Designing a nanobody against Pseudomonas prophage PssSM-01

Target sequence, from the Pseudomonas prophage PssSM-01: MENKVVIKAEMSSEQASALLASLKSEYSAALNEHWYADTYRYVPEQDRHTAIVLKNPAMGAQRRLIGALTYSLKTAK

Starting nanobody, numbered sequentially along the chain: QLQLVESGGGLVQAGGSMRLSCAASRNISNYVVGWHRQAPGKQRELVAKILLGTIEYADSVKGRFTISRDNTKNTVYLQMNSLKVEDTAVYYCAALDIFTDDLYWGQGTQVTVSS

Backbone model:
Amino acid sequence: MENKVVIKAEMSSEQASALLASLKSEYSAALNEHWYADTYRYVPEQDRHTAIVLKNPAMGAQRRLIGALTYSLKTAK
Amino acid sequence: QLQLVESGGGLVQAGGSMRLSCAASRNISNYVVGWHRQAPGKQRELVAKILLGTIEYADSVKGRFTISRDNTKNTVYLQMNSLKVEDTAVYYCAALDIFTDDLYWGQGTQVTVSS
Repeated sequence: MENKVVIKAEMSSEQASALLASLKSEYSAALNEHWYADTYRYVPEQDRHTAIVLKNPAMGAQRRLIGALTYSLKTAK
Repeated sequence: QLQLVESGGGLVQAGGSMRLSCAASRNISNYVVGWHRQAPGKQRELVAKILLGTIEYADSVKGRFTISRDNTKNTVYLQMNSLKVEDTAVYYCAALDIFTDDLYWGQGTQVTVSS
């Protein structure tokens, strides 16, 4: 059984958009940094993204937040 | 390009049940998928969504509606129980590709709840 932390936060669309941009930038940078590291560079490319996220919990959390923010902003109302 | 097709809508008496299906043209395991509805003269509203196993419901449907996913059929369901006249709306499925930020909508299915 996995312990989960549930977070509910209300923010403006401007704040959400700014946070989303920051999270995407951090996520992309982290992915690029790991992509060519010895741990991952020999993992086949079609599997490498998943392998990286699996070993880096913060990236998994960022991915969830990116998805949630993007969906809310694009489907607002 | 992702195609979404809703089905399962129709006419139902208040207190009844109905299950909507959202069939995707390809694998949607990495997508955020949600059900939205739009009643006549009202703005479209979120009913339920599923993001990587995390589920959110609108307050008005909590305890009555259940969103679920069948990974083998690329399909997301909305089980609607204890239906009320105010649930009458066109129900739309939406799916967001979390990698490309492309948002796709189905064409909608009408749900009509009669008293």

All structures and binding outcomes here are computed predictions that only experiments could confirm.

1. What happens when the binder takes Leu52Ala, Ile98Met and Asp102Thr, given that Leu52 contacts target Arg64, Ile98 lies against target Arg63 and Gly67, and Asp102 has no lasting partner? The mutations are predicted to be tolerated without gain, so the starting design remains the parent sequence. Met98 keeps the same neighbors, Thr102 stays free, and Ala52 only grazes Arg64. A new hydrogen bond from binder Lys49 to target Ser72 may offset that loss.

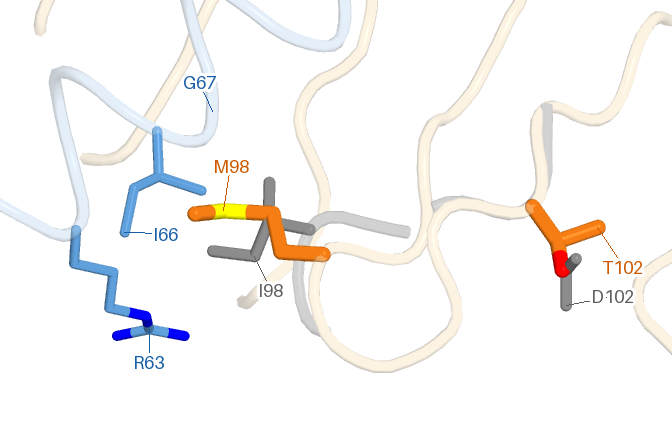
Ile98Met and Asp102Thr are shown with target Arg63, Ile66 and Gly67, with old side chains gray, new ones orange and target residues blue. Each close-up shows one of several predicted models, with close polar atoms joined by dashes; the text counts only contacts that most of the models share.

2. Binder Gly34 hydrogen-bonds through its backbone to target Tyr71, Leu51 covers target Arg64, Gly67 and Ala68, and Phe99 meets target His49 and Arg63, so how do Gly34Asp, Leu51Phe and Phe99Tyr fare? The variant scores below the parent sequence. Asp34 bonds to Tyr71, Phe51 covers Arg63, Arg64 and Gly67, and Tyr99 shifts to target Lys24, Tyr27 and Ile66. Binder His36 loses target Tyr71 and Thr75, perhaps displaced by the aspartate.

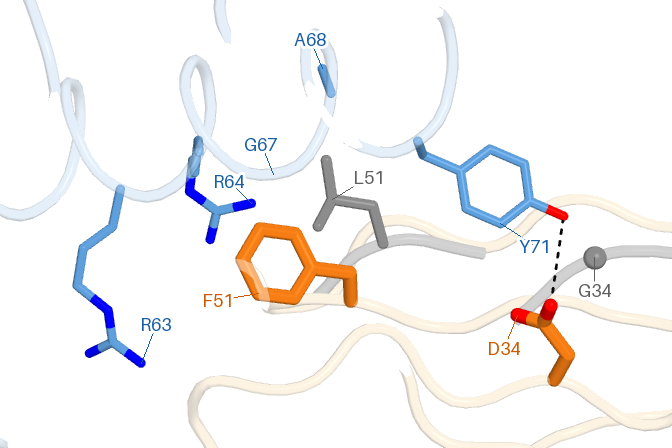
Leu51Phe and Gly34Asp are shown with target Arg63, Arg64, Gly67, Ala68 and Tyr71.

3. What if Phe99Tyr, at that same His49 and Arg63 contact, comes with Leu103Glu, which replaces a leucine resting on target Lys74 and Thr75? This design ranks far lower and cannot be placed reliably on the target. Glutamate might seem suited to a nearby lysine, but losing leucine's nonpolar surface may cost more, and the tyrosine could share the blame.

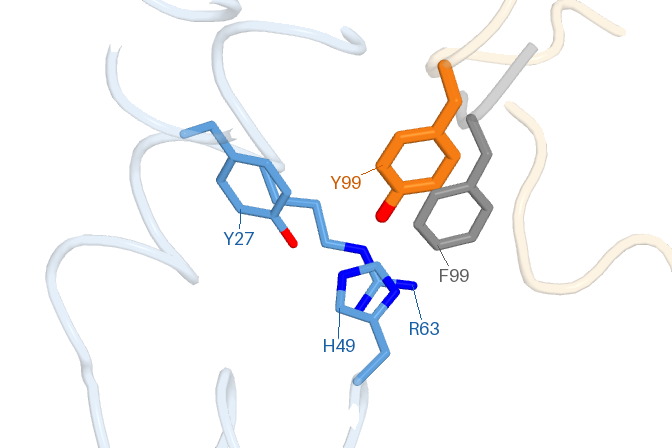
Phe99Tyr is overlaid on the earlier design's pose, with target Tyr27, His49 and Arg63.

4. Binder Leu96 sits among target Thr70, Tyr71 and Lys74, and Leu103 beside Lys74 and Thr75, so what do Leu96Tyr and Leu103Trp do? They are predicted to be severely damaging, and no dependable binding arrangement emerges. One or both rings may be too bulky for the space the leucines fill.

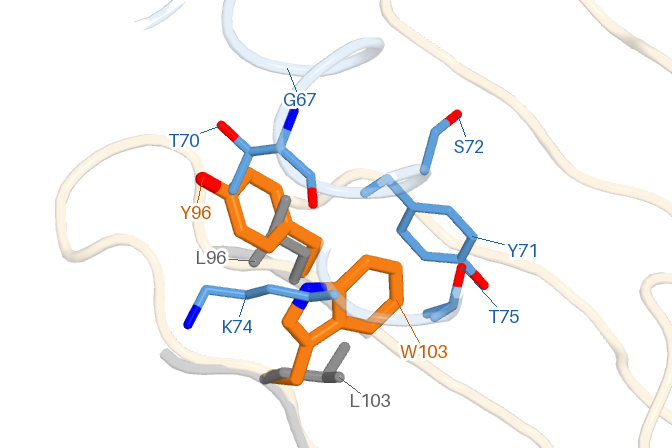
Leu96Tyr and Leu103Trp are overlaid on the earlier design's pose, with target Thr70, Tyr71, Lys74 and Thr75.

5. How does the target respond to Ile98Phe alone, where the binder's isoleucine touches target Arg63 and Gly67? The variant is predicted to bind better and becomes the parent sequence. Phe98 keeps Arg63 and reaches target Tyr27 and Ile66. Its ring probably covers a hydrophobic patch that the shorter isoleucine leaves open.

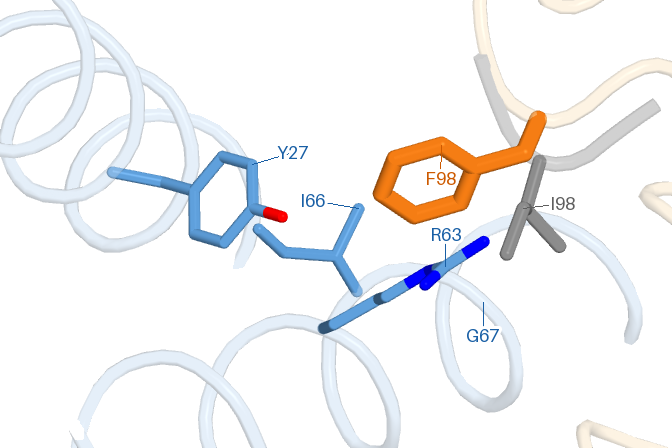
Ile98Phe is shown with target Tyr27, Arg63, Ile66 and Gly67.

6. What follows from Leu52Val, Leu96Ile and Phe98Asn, when Leu52 contacts target Arg63 and Arg64, Leu96 meets target Thr70 and Tyr71, and Phe98 occupies that patch? The design scores far below the parent sequence, and its position on the target is uncertain. A small polar asparagine plausibly gives up the patch, though the reshaped side chains at 52 and 96 may also fit poorly.

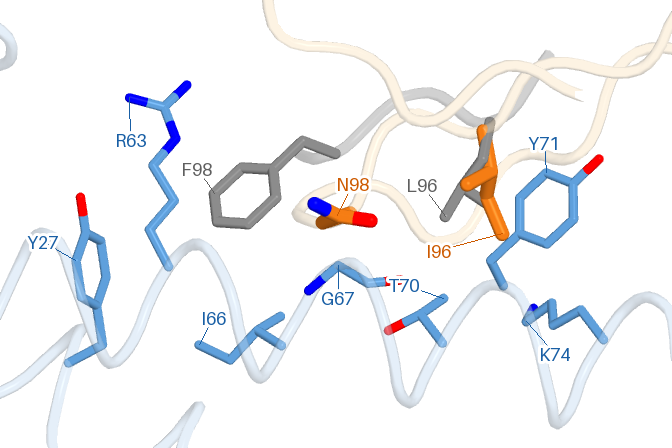
Phe98Asn and Leu96Ile are shown with target Tyr27, Arg63, Ile66, Thr70 and Tyr71.

7. What does Gly34Asp do by itself, at the glycine whose backbone bonds to target Tyr71? It is predicted to bind far worse, with no trustworthy model of the complex. Glycine has no side chain, so aspartate probably forces bulk and charge into a tight space. This mutation may therefore also account for the decline in step 2.

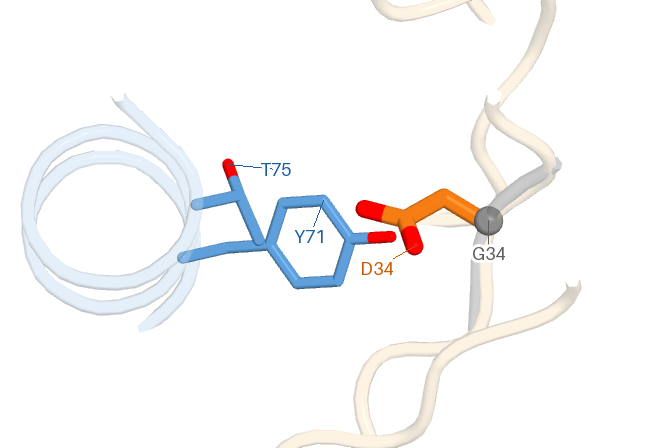
Gly34Asp is overlaid on the earlier design's pose, with target Tyr71 and Thr75.

8. With binder Leu96 against target Thr70 and Tyr71, and Phe99 against target His49, how do Leu96Val and Phe99Tyr compare? The pair ranks far lower. Tyr99 adds a hydrogen bond to His49, but Val96 retains only Tyr71. Binder Asp101 also loses its backbone bond to target Lys74, and binder Leu103 leaves target Thr75. The added bond apparently cannot make up for a looser fit along the helix.

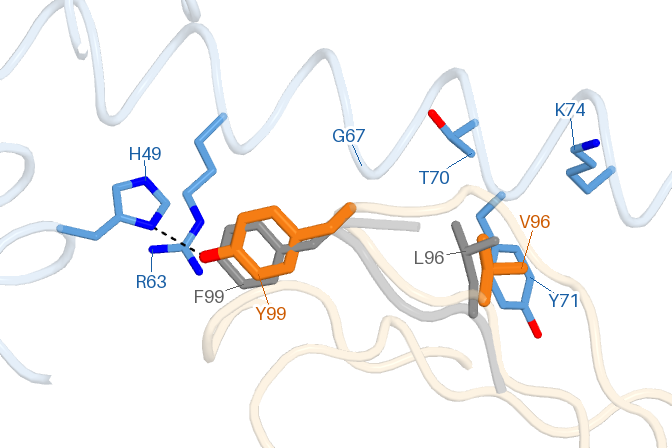
Leu96Val and Phe99Tyr are shown with target His49, Thr70, Tyr71 and Lys74.

9. Binder Ala94 only brushes target Tyr71, while Phe99 rests on target His49, so what comes of Ala94Phe and Phe99Leu? Together they are predicted to be damaging. Phe94 reaches Tyr71, but binder Val32, Gly34 and His36 lose contacts with it, and Leu99 leaves His49. Despite gains at binder Asn30 and Phe98, the added ring may disrupt an already snug fit around Tyr71.

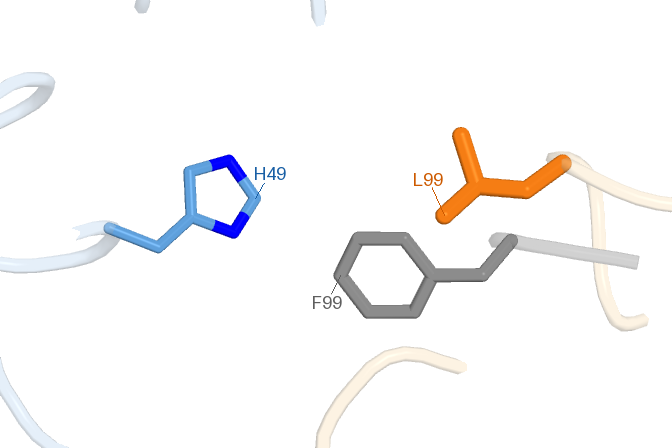
Phe99Leu is shown with target His49.

10. What is the effect of Leu51Ser, at the leucine spanning target Arg64, Gly67 and Ala68? It scores below the parent sequence. Ser51 makes no consistent contact, and binder Leu52 and Thr54 lose their packing and hydrogen bond, respectively, with Arg64. A large nonpolar residue at 51 seems to steady this whole part of CDR2.

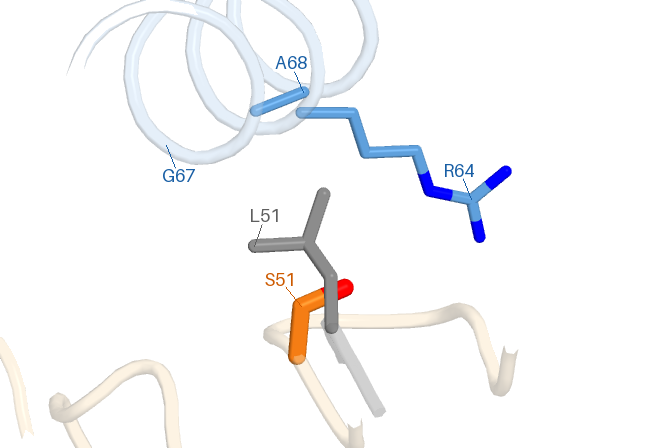
Leu51Ser is shown with target Arg64, Gly67 and Ala68.

11. How about Leu96Asn, Phe99Leu and Leu103Glu, replacing the leucines along target Thr70, Tyr71, Lys74 and Thr75 and the ring at target His49? Binding is predicted to be far worse, and the model finds no convincing placement. Polar replacements probably strip useful hydrophobic surface from CDR3, although the individual effects cannot be separated.

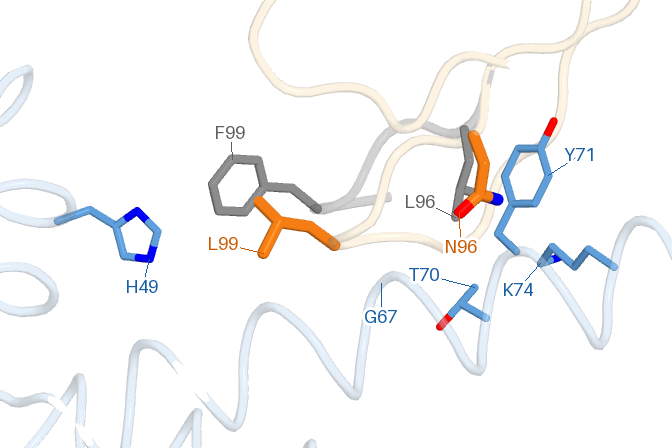
Phe99Leu and Leu96Asn are overlaid on the earlier design's pose, with target His49, Thr70, Tyr71 and Lys74.

12. Binder Thr54 hydrogen-bonds to target Arg64, so where does Thr54Ser rank? It comes out about level, and the parent sequence is kept. Ser54 scarcely reaches Arg64, while binder Asn30 gains a hydrogen bond to target Arg63. Either the bond at 54 contributes little or the new one compensates.

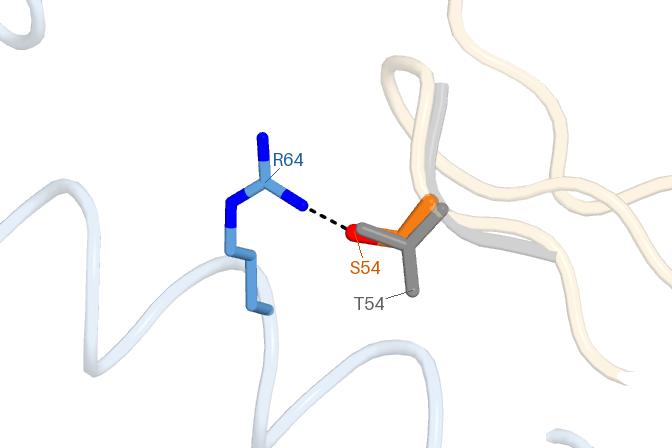
Thr54Ser is shown with target Arg64.

13. What do Lys49Ile and Leu51Phe bring, where Lys49 leans on target Tyr71 and Leu51 on target Arg64, Gly67 and Ala68? The pair is predicted to be advantageous, and both enter the parent sequence. Ile49 keeps Tyr71, while Phe51 trades Ala68 and a backbone bond to Arg64 for contact with target Arg63. Binder Asn30 bonds to Arg63, and binder Leu96 regains target Lys74. The flat ring may suit the two arginines, but neither mutation is tested alone.

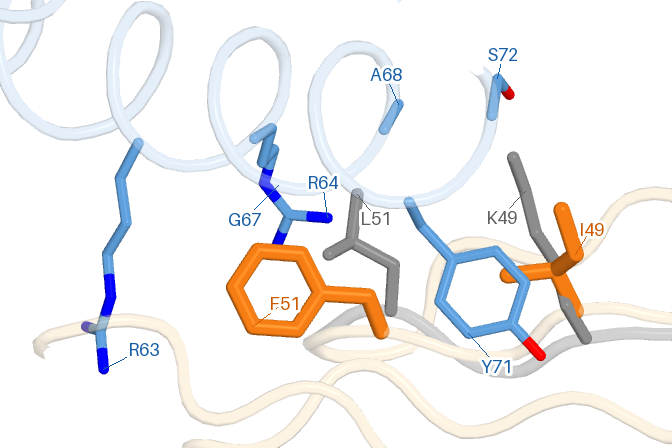
Leu51Phe and Lys49Ile are shown with target Arg63, Arg64, Gly67 and Tyr71.

14. Binder Tyr31 has no stable partner, Ile49 touches target Tyr71 and Thr54 bonds to target Arg64, so what results from Tyr31Phe, Ile49Lys and Thr54Ser? The variant scores above the parent sequence and replaces it. The restored Lys49 keeps Tyr71 and hydrogen-bonds to target Ser72, Ser54 bonds to Arg64, and binder Phe98 loses a contact with target Gly67. Lysine may help by offering both a nonpolar stem and a polar tip. Phe31 stays off the target, so contacts cannot explain any part it plays.

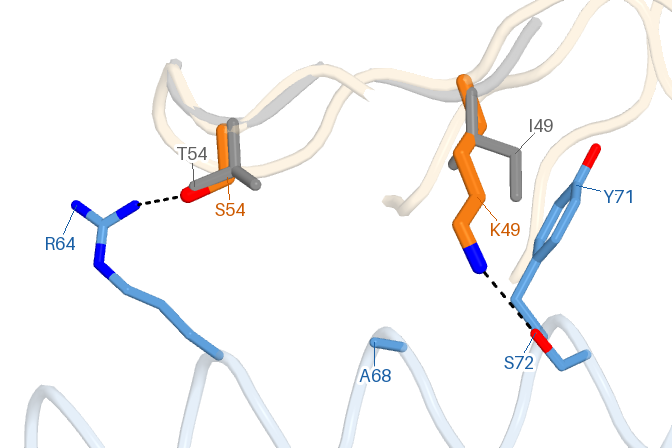
Ile49Lys and Thr54Ser are shown with target Arg64, Ala68, Tyr71 and Ser72.

15. How does Val32Trp fare, at a valine set against target Gly67 and Tyr71? It ranks far lower. Trp32 keeps both and adds target Ala68, but binder Phe51 loses target Arg64 and Gly67, and binder Lys49 loses its bond to target Ser72. The large ring probably crowds its neighbors off the helix.

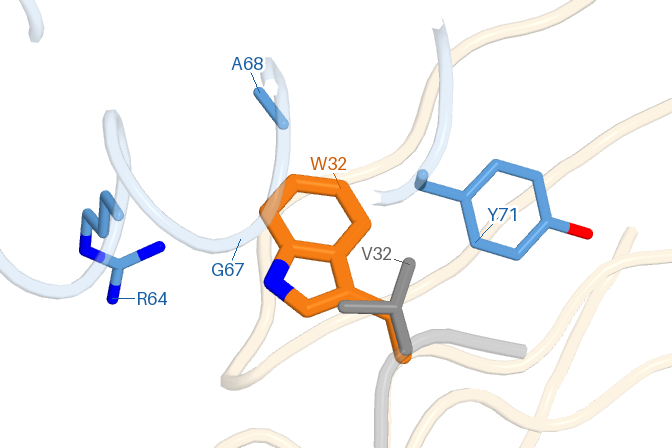
Val32Trp is shown with target Arg64, Gly67, Ala68 and Tyr71.

16. What happens with Ile55Thr and Phe98His, when Ile55 makes no regular contact and Phe98 meets target Tyr27, Arg63 and Ile66? The design is predicted to bind worse. Thr55 remains unengaged, His98 touches only Arg63 and target Gly67, and binder Lys49 no longer bonds to target Ser72. The smaller, more polar ring likely suits the hydrophobic patch less well, though Thr55 could also matter.

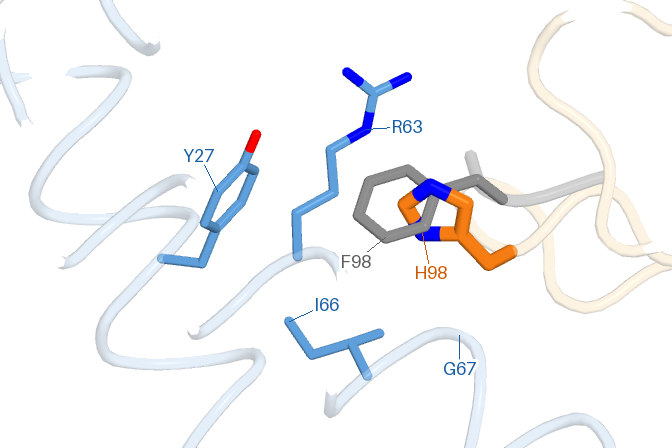
Phe98His is shown with target Tyr27, Arg63, Ile66 and Gly67.

The best design comes from step 14. It carries Tyr31Phe, Leu51Phe, Thr54Ser and Ile98Phe, ranks far higher than the start, and has a confidently predicted interface.

Its sequence is: QLQLVESGGGLVQAGGSMRLSCAASRNISNFVVGWHRQAPGKQRELVAKIFLGSIEYADSVKGRFTISRDNTKNTVYLQMNSLKVEDTAVYYCAALDFFTDDLYWGQGTQVTVSS

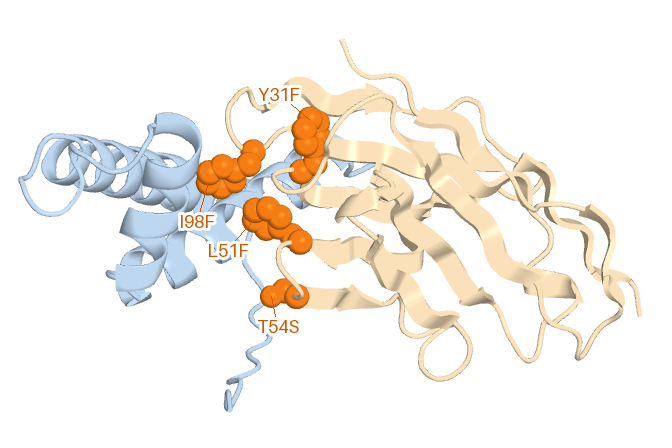
The final complex shows the target in pale blue and the binder in pale orange, with side chains that differ from the start as orange spheres.

The predictions favor a binder that closely covers the target helix from Arg63 to Thr75. The clearest gain is phenylalanine at binder position 98, reaching target Tyr27 and Ile66. Position 51 favors a large nonpolar side chain beside target Arg64 and Gly67, while 54 accepts serine or threonine.

Around target Tyr71, the favored binder keeps small residues at Val32 and Gly34, with hydrogen bonds from His36 to that tyrosine and from Lys49 to target Ser72. It also retains Leu96 and Leu103 along the helix, Phe99 against target His49, and Asp101 in a salt bridge with target Lys24. Every variant altering 96, 99 or 103 ranks lower, although each carries several mutations.

The predictions argue against charge at 34, bulk at 32, and polar replacements at 51 or 98. They also suggest judging any new contact by what its neighbors lose to make room for it.